Mutating an antibody Fv against N-(5'-phosphoribosyl)anthranilate isomerase

The surface that the antibody covered on this bacterial enzyme, N-(5'-phosphoribosyl)anthranilate isomerase, was mainly a highly charged loop and the helix following it. Nothing was measured experimentally; all structures and binding effects were computed predictions.

Target: MVQVKICGITRMADAEKAVELGANALGFIFAKSPRRITPEKAKEITQRISPFVKTVGVFVNEASSTIKEIVHFCGLDLIQLHGNETVSDCAELGARVIKAFRVKGEETLSRIAPYKGHVRAILLDTYQKGVDGGTGKTFDWRLACQAKACGIPMVLSGGLNPGNVQEALNKVTPSAIDISSGVEERPGIKDHELIRLFMGKVRDFAGPSK

Starting Fv: VH: DVQLQESGPSLVKPSQTLSLTCSVTGDSVDNMDGSWIRKFPGNRLEYMGFVYHNGYAIYNPSLKSRISITRDTSKNQYYLDLNSVTTEDTATYYCANELDGYWGQGTLVTVSA VL: DIVLTQSPATLSVTPGNSVSLSCRASQSIGIRLHWYQQKSHESPRLLIKYTTISLSGIPSRFSGSGSGTDFTLSINSVETEDFGMYFCQQNKQEPDTFGGGTKLEIK

Numbering runs sequentially along each chain. Antibody residues are marked VH or VL, and unmarked residues belong to the target.

Initially, Arg186 formed salt bridges with VH Glu98 and VL Asp96 and packed against VH Tyr47 and VH Phe50. VL Arg32 and VL Asn91 hydrogen-bonded to the loop's backbone, while VL Lys49 and VL Tyr50 held Asp191. Each round was compared with the parent, the best design up to that point.

Round 1 changed VH aspartate 33 to isoleucine, VH phenylalanine 50 to leucine, VL arginine 32 to lysine and VL tyrosine 50 to lysine. Predicted binding was far weaker, and no reliable complex emerged. VL Arg32 had hydrogen-bonded to the backbone of Ser181 and Glu184, an arrangement that lysine might not reproduce. Losing two interface rings could also have mattered.

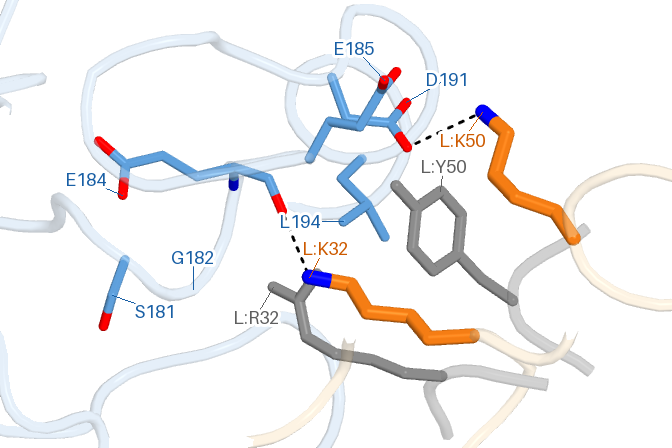
VL arginine 32 and tyrosine 50, each to lysine, near Ser181, Glu184 and Asp191, with old side chains gray, new ones orange and target residues blue. These views use one predicted model apiece and draw its polar contacts as dashes; the text counts only contacts that most of the models share.

Round 2 changed only VH tyrosine 52 to tryptophan, and predicted binding became much weaker. The tyrosine had hydrogen-bonded to the Pro187 backbone and packed against Ile189. The variant could not be placed with confidence, but tryptophan's greater bulk and missing hydroxyl plausibly spoiled that fit.

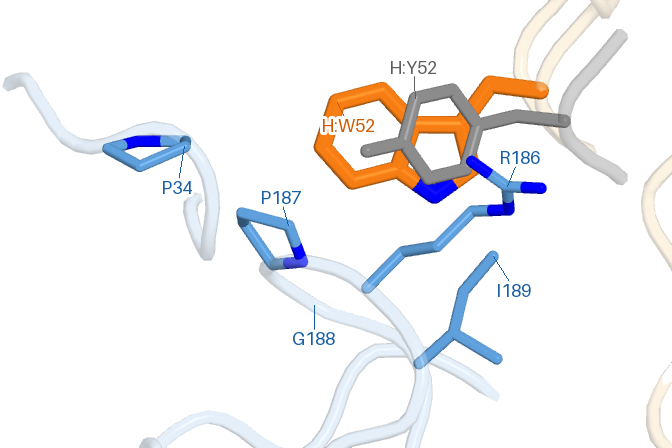
VH tyrosine 52 to tryptophan, beside Pro187 and Ile189.

Round 3 combined VH tyrosine 52 to glutamate, VH leucine 99 to lysine, VL arginine 32 to asparagine and VL tyrosine 50 to lysine. Far weaker binding was predicted, with an uncertain orientation. Charges replaced side chains that had packed against Ile189, Glu185 and Leu194, and asparagine was probably too short to reach the loop's backbone.

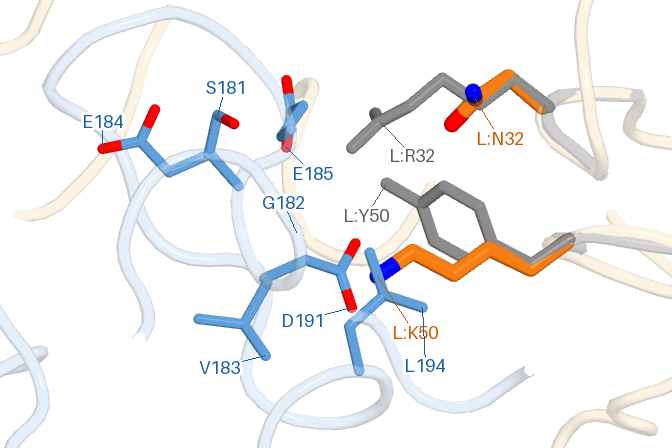
VL tyrosine 50 to lysine and arginine 32 to asparagine, overlaid on the parent complex near Ser181, Glu184 and Asp191.

In round 4 the mutations were VH phenylalanine 50 to tryptophan, VL lysine 49 to arginine, VL tyrosine 50 to threonine and VL asparagine 91 to aspartate. The model predicted much weaker binding and found no dependable arrangement. Both partners of Asp191 had changed, and a negative charge at VL 91 may have been unwelcome beside Glu185.

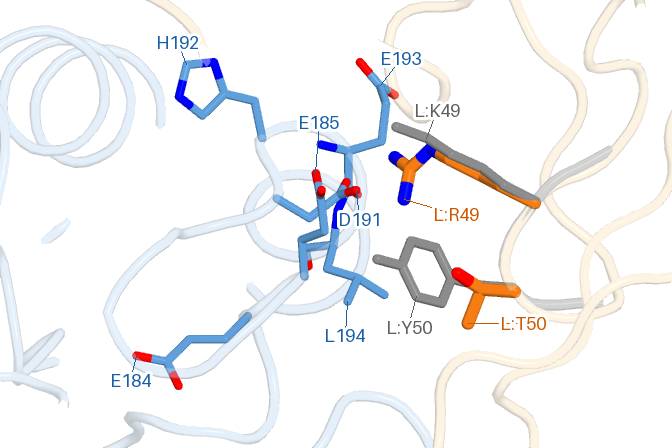
VL tyrosine 50 to threonine and lysine 49 to arginine, overlaid on the parent complex near Asp191, Glu193 and Leu194.

Round 5 took VH aspartate 33 to glycine, VH glutamate 98 to arginine, VH leucine 99 to isoleucine and VL isoleucine 53 to valine. Predicted binding was again far weaker, leaving the contacts unresolved. The charge reversal was a likely contributor, since it replaced a salt-bridge partner of Arg186 with a like charge.

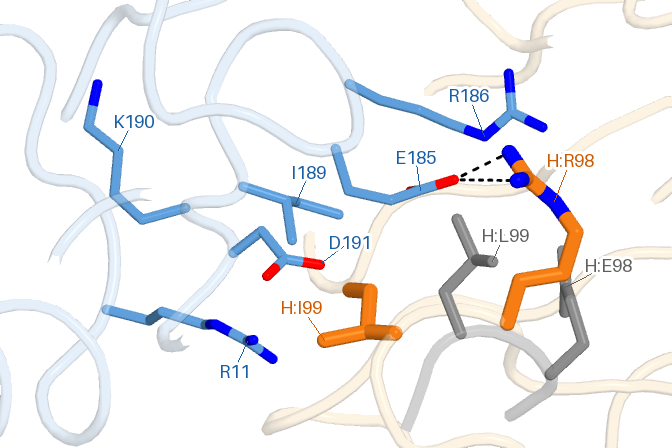
VH leucine 99 to isoleucine and glutamate 98 to arginine, near Glu185 and Arg186.

Round 6 changed VH aspartate 33 to tyrosine, which made predicted binding stronger. Aspartate had packed only against Ile189. Tyrosine kept that contact, added packing against Glu185 and Arg186, and hydrogen-bonded to Glu185. A ring with a polar tip apparently suited this mixture of hydrocarbon and charge. VH His53 also gained a hydrogen bond to Thr10, and the variant became the parent.

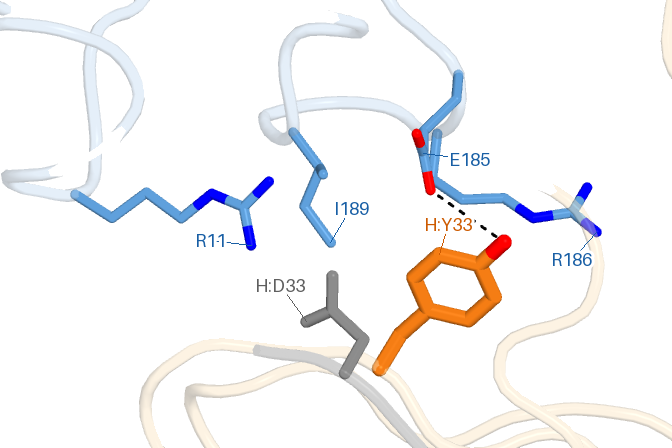
VH aspartate 33 to tyrosine, among Glu185, Arg186 and Ile189.

Round 7 introduced VH asparagine 31 to phenylalanine, VH tyrosine 33 to proline, VH phenylalanine 50 to tryptophan and VL isoleucine 53 to arginine. Binding was predicted to be much weaker, and the complex was poorly defined. Proline could not supply tyrosine's hydrogen bond to Glu185, and tryptophan may have crowded Arg186.

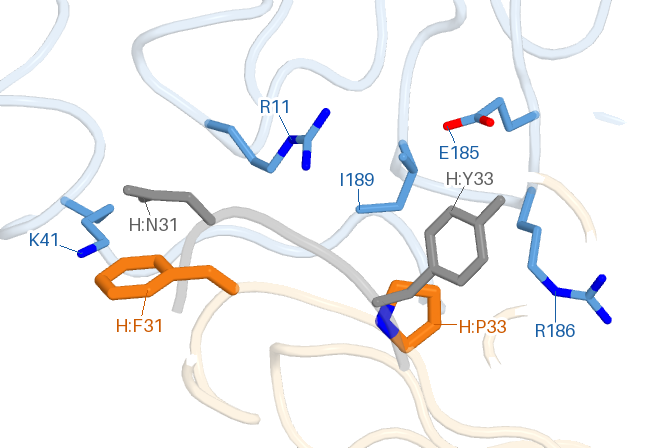
VH tyrosine 33 to proline and asparagine 31 to phenylalanine, near Arg11, Glu185 and Ile189.

Round 8 changed VH tyrosine 52 to aspartate, VH histidine 53 to arginine, VL isoleucine 31 to valine and VL lysine 49 to arginine. Weaker binding was predicted. VH Asp52 gave up the packing on Pro187 and only grazed Pro34, while VH Tyr33 lost contact with Ile189. VH Arg53 hydrogen-bonded to the Thr10 backbone but approached the positive Lys41. These costs seemingly outweighed the salt bridges from VL Arg49 to Glu185 and Asp191.

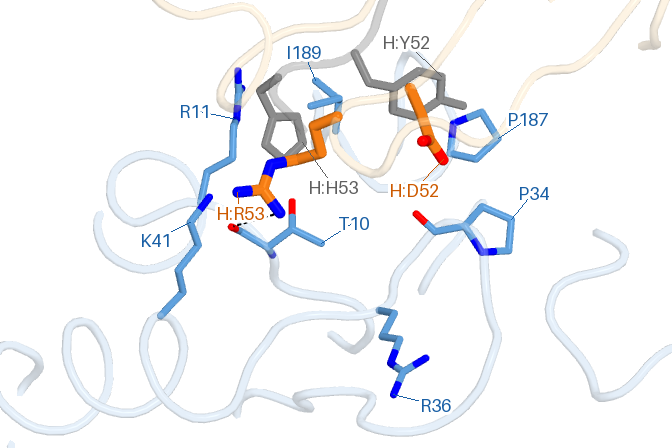
VH histidine 53 to arginine and tyrosine 52 to aspartate, near Thr10, Pro34, Lys41 and Pro187.

Round 9 brought together VH phenylalanine 50 to asparagine, VL lysine 49 to tryptophan, VL tyrosine 50 to lysine and VL aspartate 96 to tyrosine. The prediction was for far weaker binding, without a trustworthy structure. The mutations removed salt-bridge partners and packing rings from both Arg186 and Asp191, probably undermining two anchors at once.

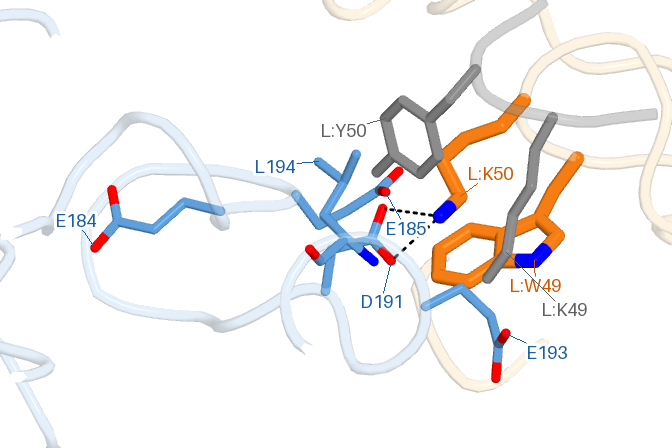
VL tyrosine 50 to lysine and lysine 49 to tryptophan, near Asp191, Glu193 and Leu194.

Round 10 changed VH glycine 34 to tryptophan, VH histidine 53 to phenylalanine, VH aspartate 100 to arginine and VL glycine 30 to glutamate. Predicted binding grew stronger, and all four were carried forward. VH Asp100 had sat near the negative Glu185 and Asp191; arginine instead formed a salt bridge with Glu185, although it lay near Arg11. VL Glu30 added a hydrogen bond to Asn161. VH Phe53 kept the packing on Ile189 without the bond to Thr10, and VH Trp34 made no lasting target contact. Nearby, VH Met32 gained packing on Ile189 and VH Asn31 lost its backbone bond to Arg11. Better charge pairing was a plausible explanation, but no mutation was tested alone.

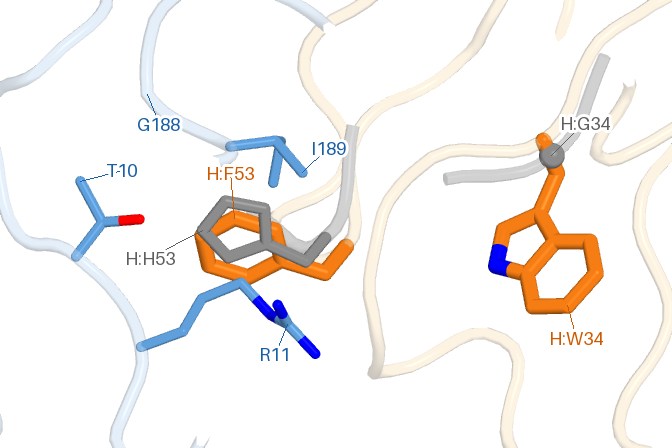
VH histidine 53 to phenylalanine and glycine 34 to tryptophan, with Thr10, Arg11 and Ile189.

Round 11 tested VH valine 29 to isoleucine, VH glutamate 98 to aspartate, VL threonine 51 to isoleucine and VL serine 54 to arginine. Predicted binding was essentially unchanged, so the parent stayed. The shorter VH Asp98 preserved the salt bridge to Arg186, and the other three positions made no steady contact before or after.

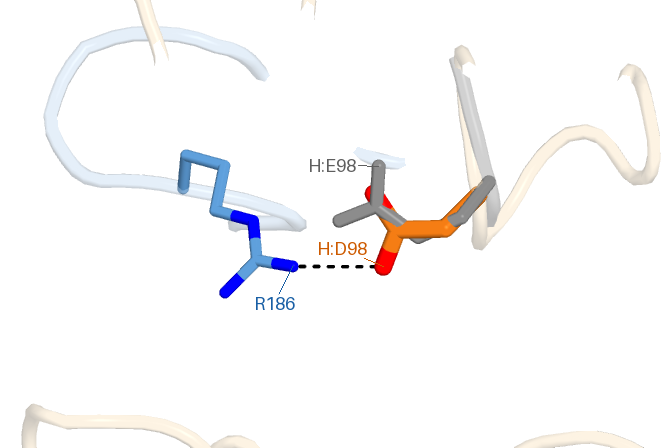
VH glutamate 98 to aspartate, beside Arg186.

Round 12 changed VH tyrosine 33 to histidine, VH leucine 99 to tyrosine, VL tyrosine 50 to phenylalanine and VL lysine 92 to methionine. Binding was predicted to be about the same, and the parent was retained. VH His33 reproduced tyrosine's contacts, VH Tyr99 added packing on Arg186, and VL Met92 brushed Gly136. VL Phe50 lost the hydrogen bond to Asp191 but still packed against it and Leu194, and now against Glu185 too. That ring may have mattered more than its hydroxyl, although gains elsewhere could have masked a loss.

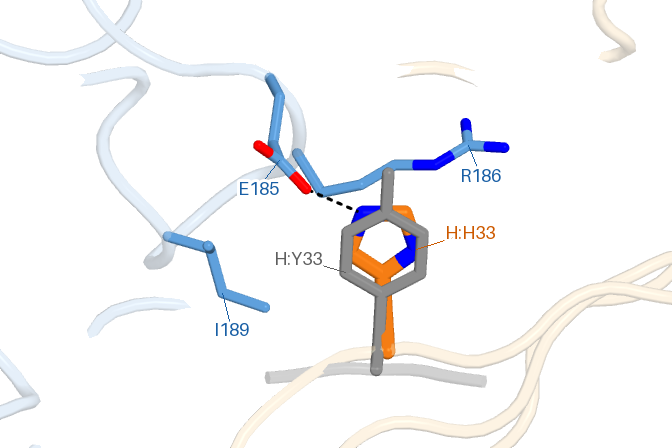
VH tyrosine 33 to histidine, among Glu185, Arg186 and Ile189.

Round 13 made the mutations VH tyrosine 33 to glutamate, VH phenylalanine 53 to serine, VH arginine 100 to histidine and VL tyrosine 50 to isoleucine. Predicted binding was weaker. VH Glu33 formed a salt bridge with Arg11 but put negative charge near Glu185, whose salt bridge to VH 100 gave way to a hydrogen bond. VH Ser53 lost contact with Ile189, and VL Ile50 packed against Glu193 and Leu194 without holding Asp191. One new ion pair apparently could not repay these losses.

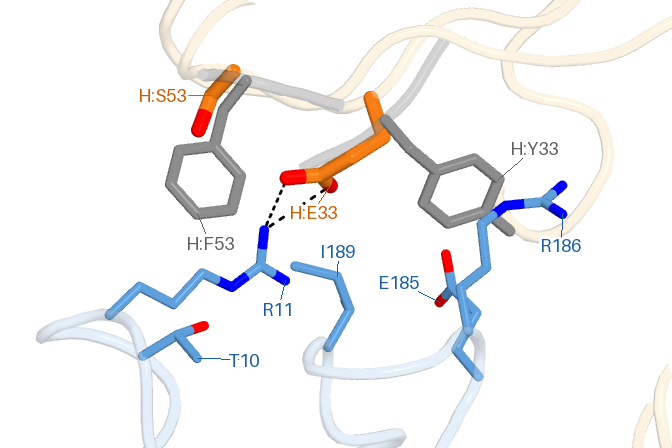
VH tyrosine 33 to glutamate and phenylalanine 53 to serine, near Arg11, Glu185 and Ile189.

Round 14 changed VH methionine 32 to threonine, VH glutamate 98 to aspartate, VL leucine 55 to methionine and VL glutamate 94 to phenylalanine. Stronger binding was predicted, and the mutations were kept. VH Asp98 maintained the Arg186 salt bridge, and VH Arg100 gained packing on Glu185, but both had also occurred in round 11 without benefit. VH Thr32 touched Arg11 and Ile189 more lightly than methionine had, and neither VL position made steady contact. The contacts did not explain the improvement.

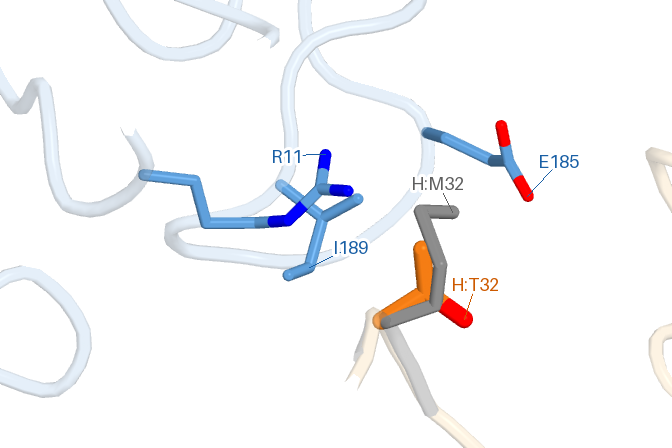
VH methionine 32 to threonine, near Arg11 and Ile189.

This variant, combining rounds 6, 10 and 14, was the best overall. Its interface was confidently modelled, and its predicted binding was far stronger than that of the starting Fv.

Final Fv: VH: DVQLQESGPSLVKPSQTLSLTCSVTGDSVDNTYWSWIRKFPGNRLEYMGFVYFNGYAIYNPSLKSRISITRDTSKNQYYLDLNSVTTEDTATYYCANDLRGYWGQGTLVTVSA VL: DIVLTQSPATLSVTPGNSVSLSCRASQSIEIRLHWYQQKSHESPRLLIKYTTISMSGIPSRFSGSGSGTDFTLSINSVETEDFGMYFCQQNKQFPDTFGGGTKLEIK

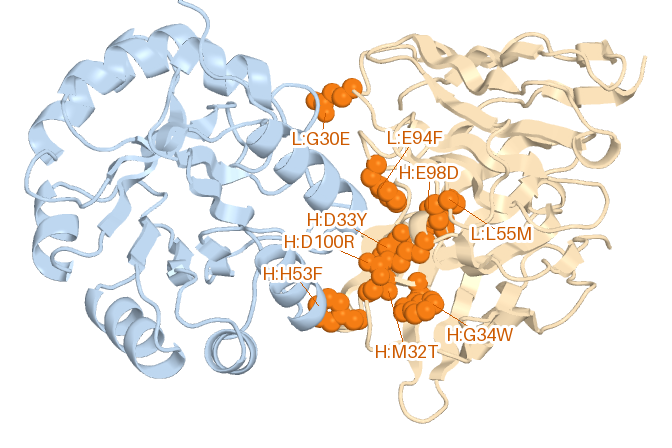
The final complex, with the target pale blue, the Fv pale orange and side chains that differ from the start as orange spheres.

The predictions favored surrounding Arg186 with acidic side chains at VH 98 and VL 96 and aromatic rings at VH 47 and VH 50. Glu185 was best served by a hydrogen-bonding ring at VH 33, tyrosine or possibly histidine, together with arginine at VH 100. Pro187 and Ile189 were covered by VH Tyr52 and VH Phe53, and Asp191 by VL Lys49 and an aromatic ring at VL 50. The best design also retained VL Arg32 and VL Asn91 for backbone hydrogen bonds. The predictions disfavored tryptophan at VH 52 and, on the less certain evidence of combined mutations, small or charged replacements for the interface rings, acidic side chains near Glu185 and the loss of Arg186's acidic partners.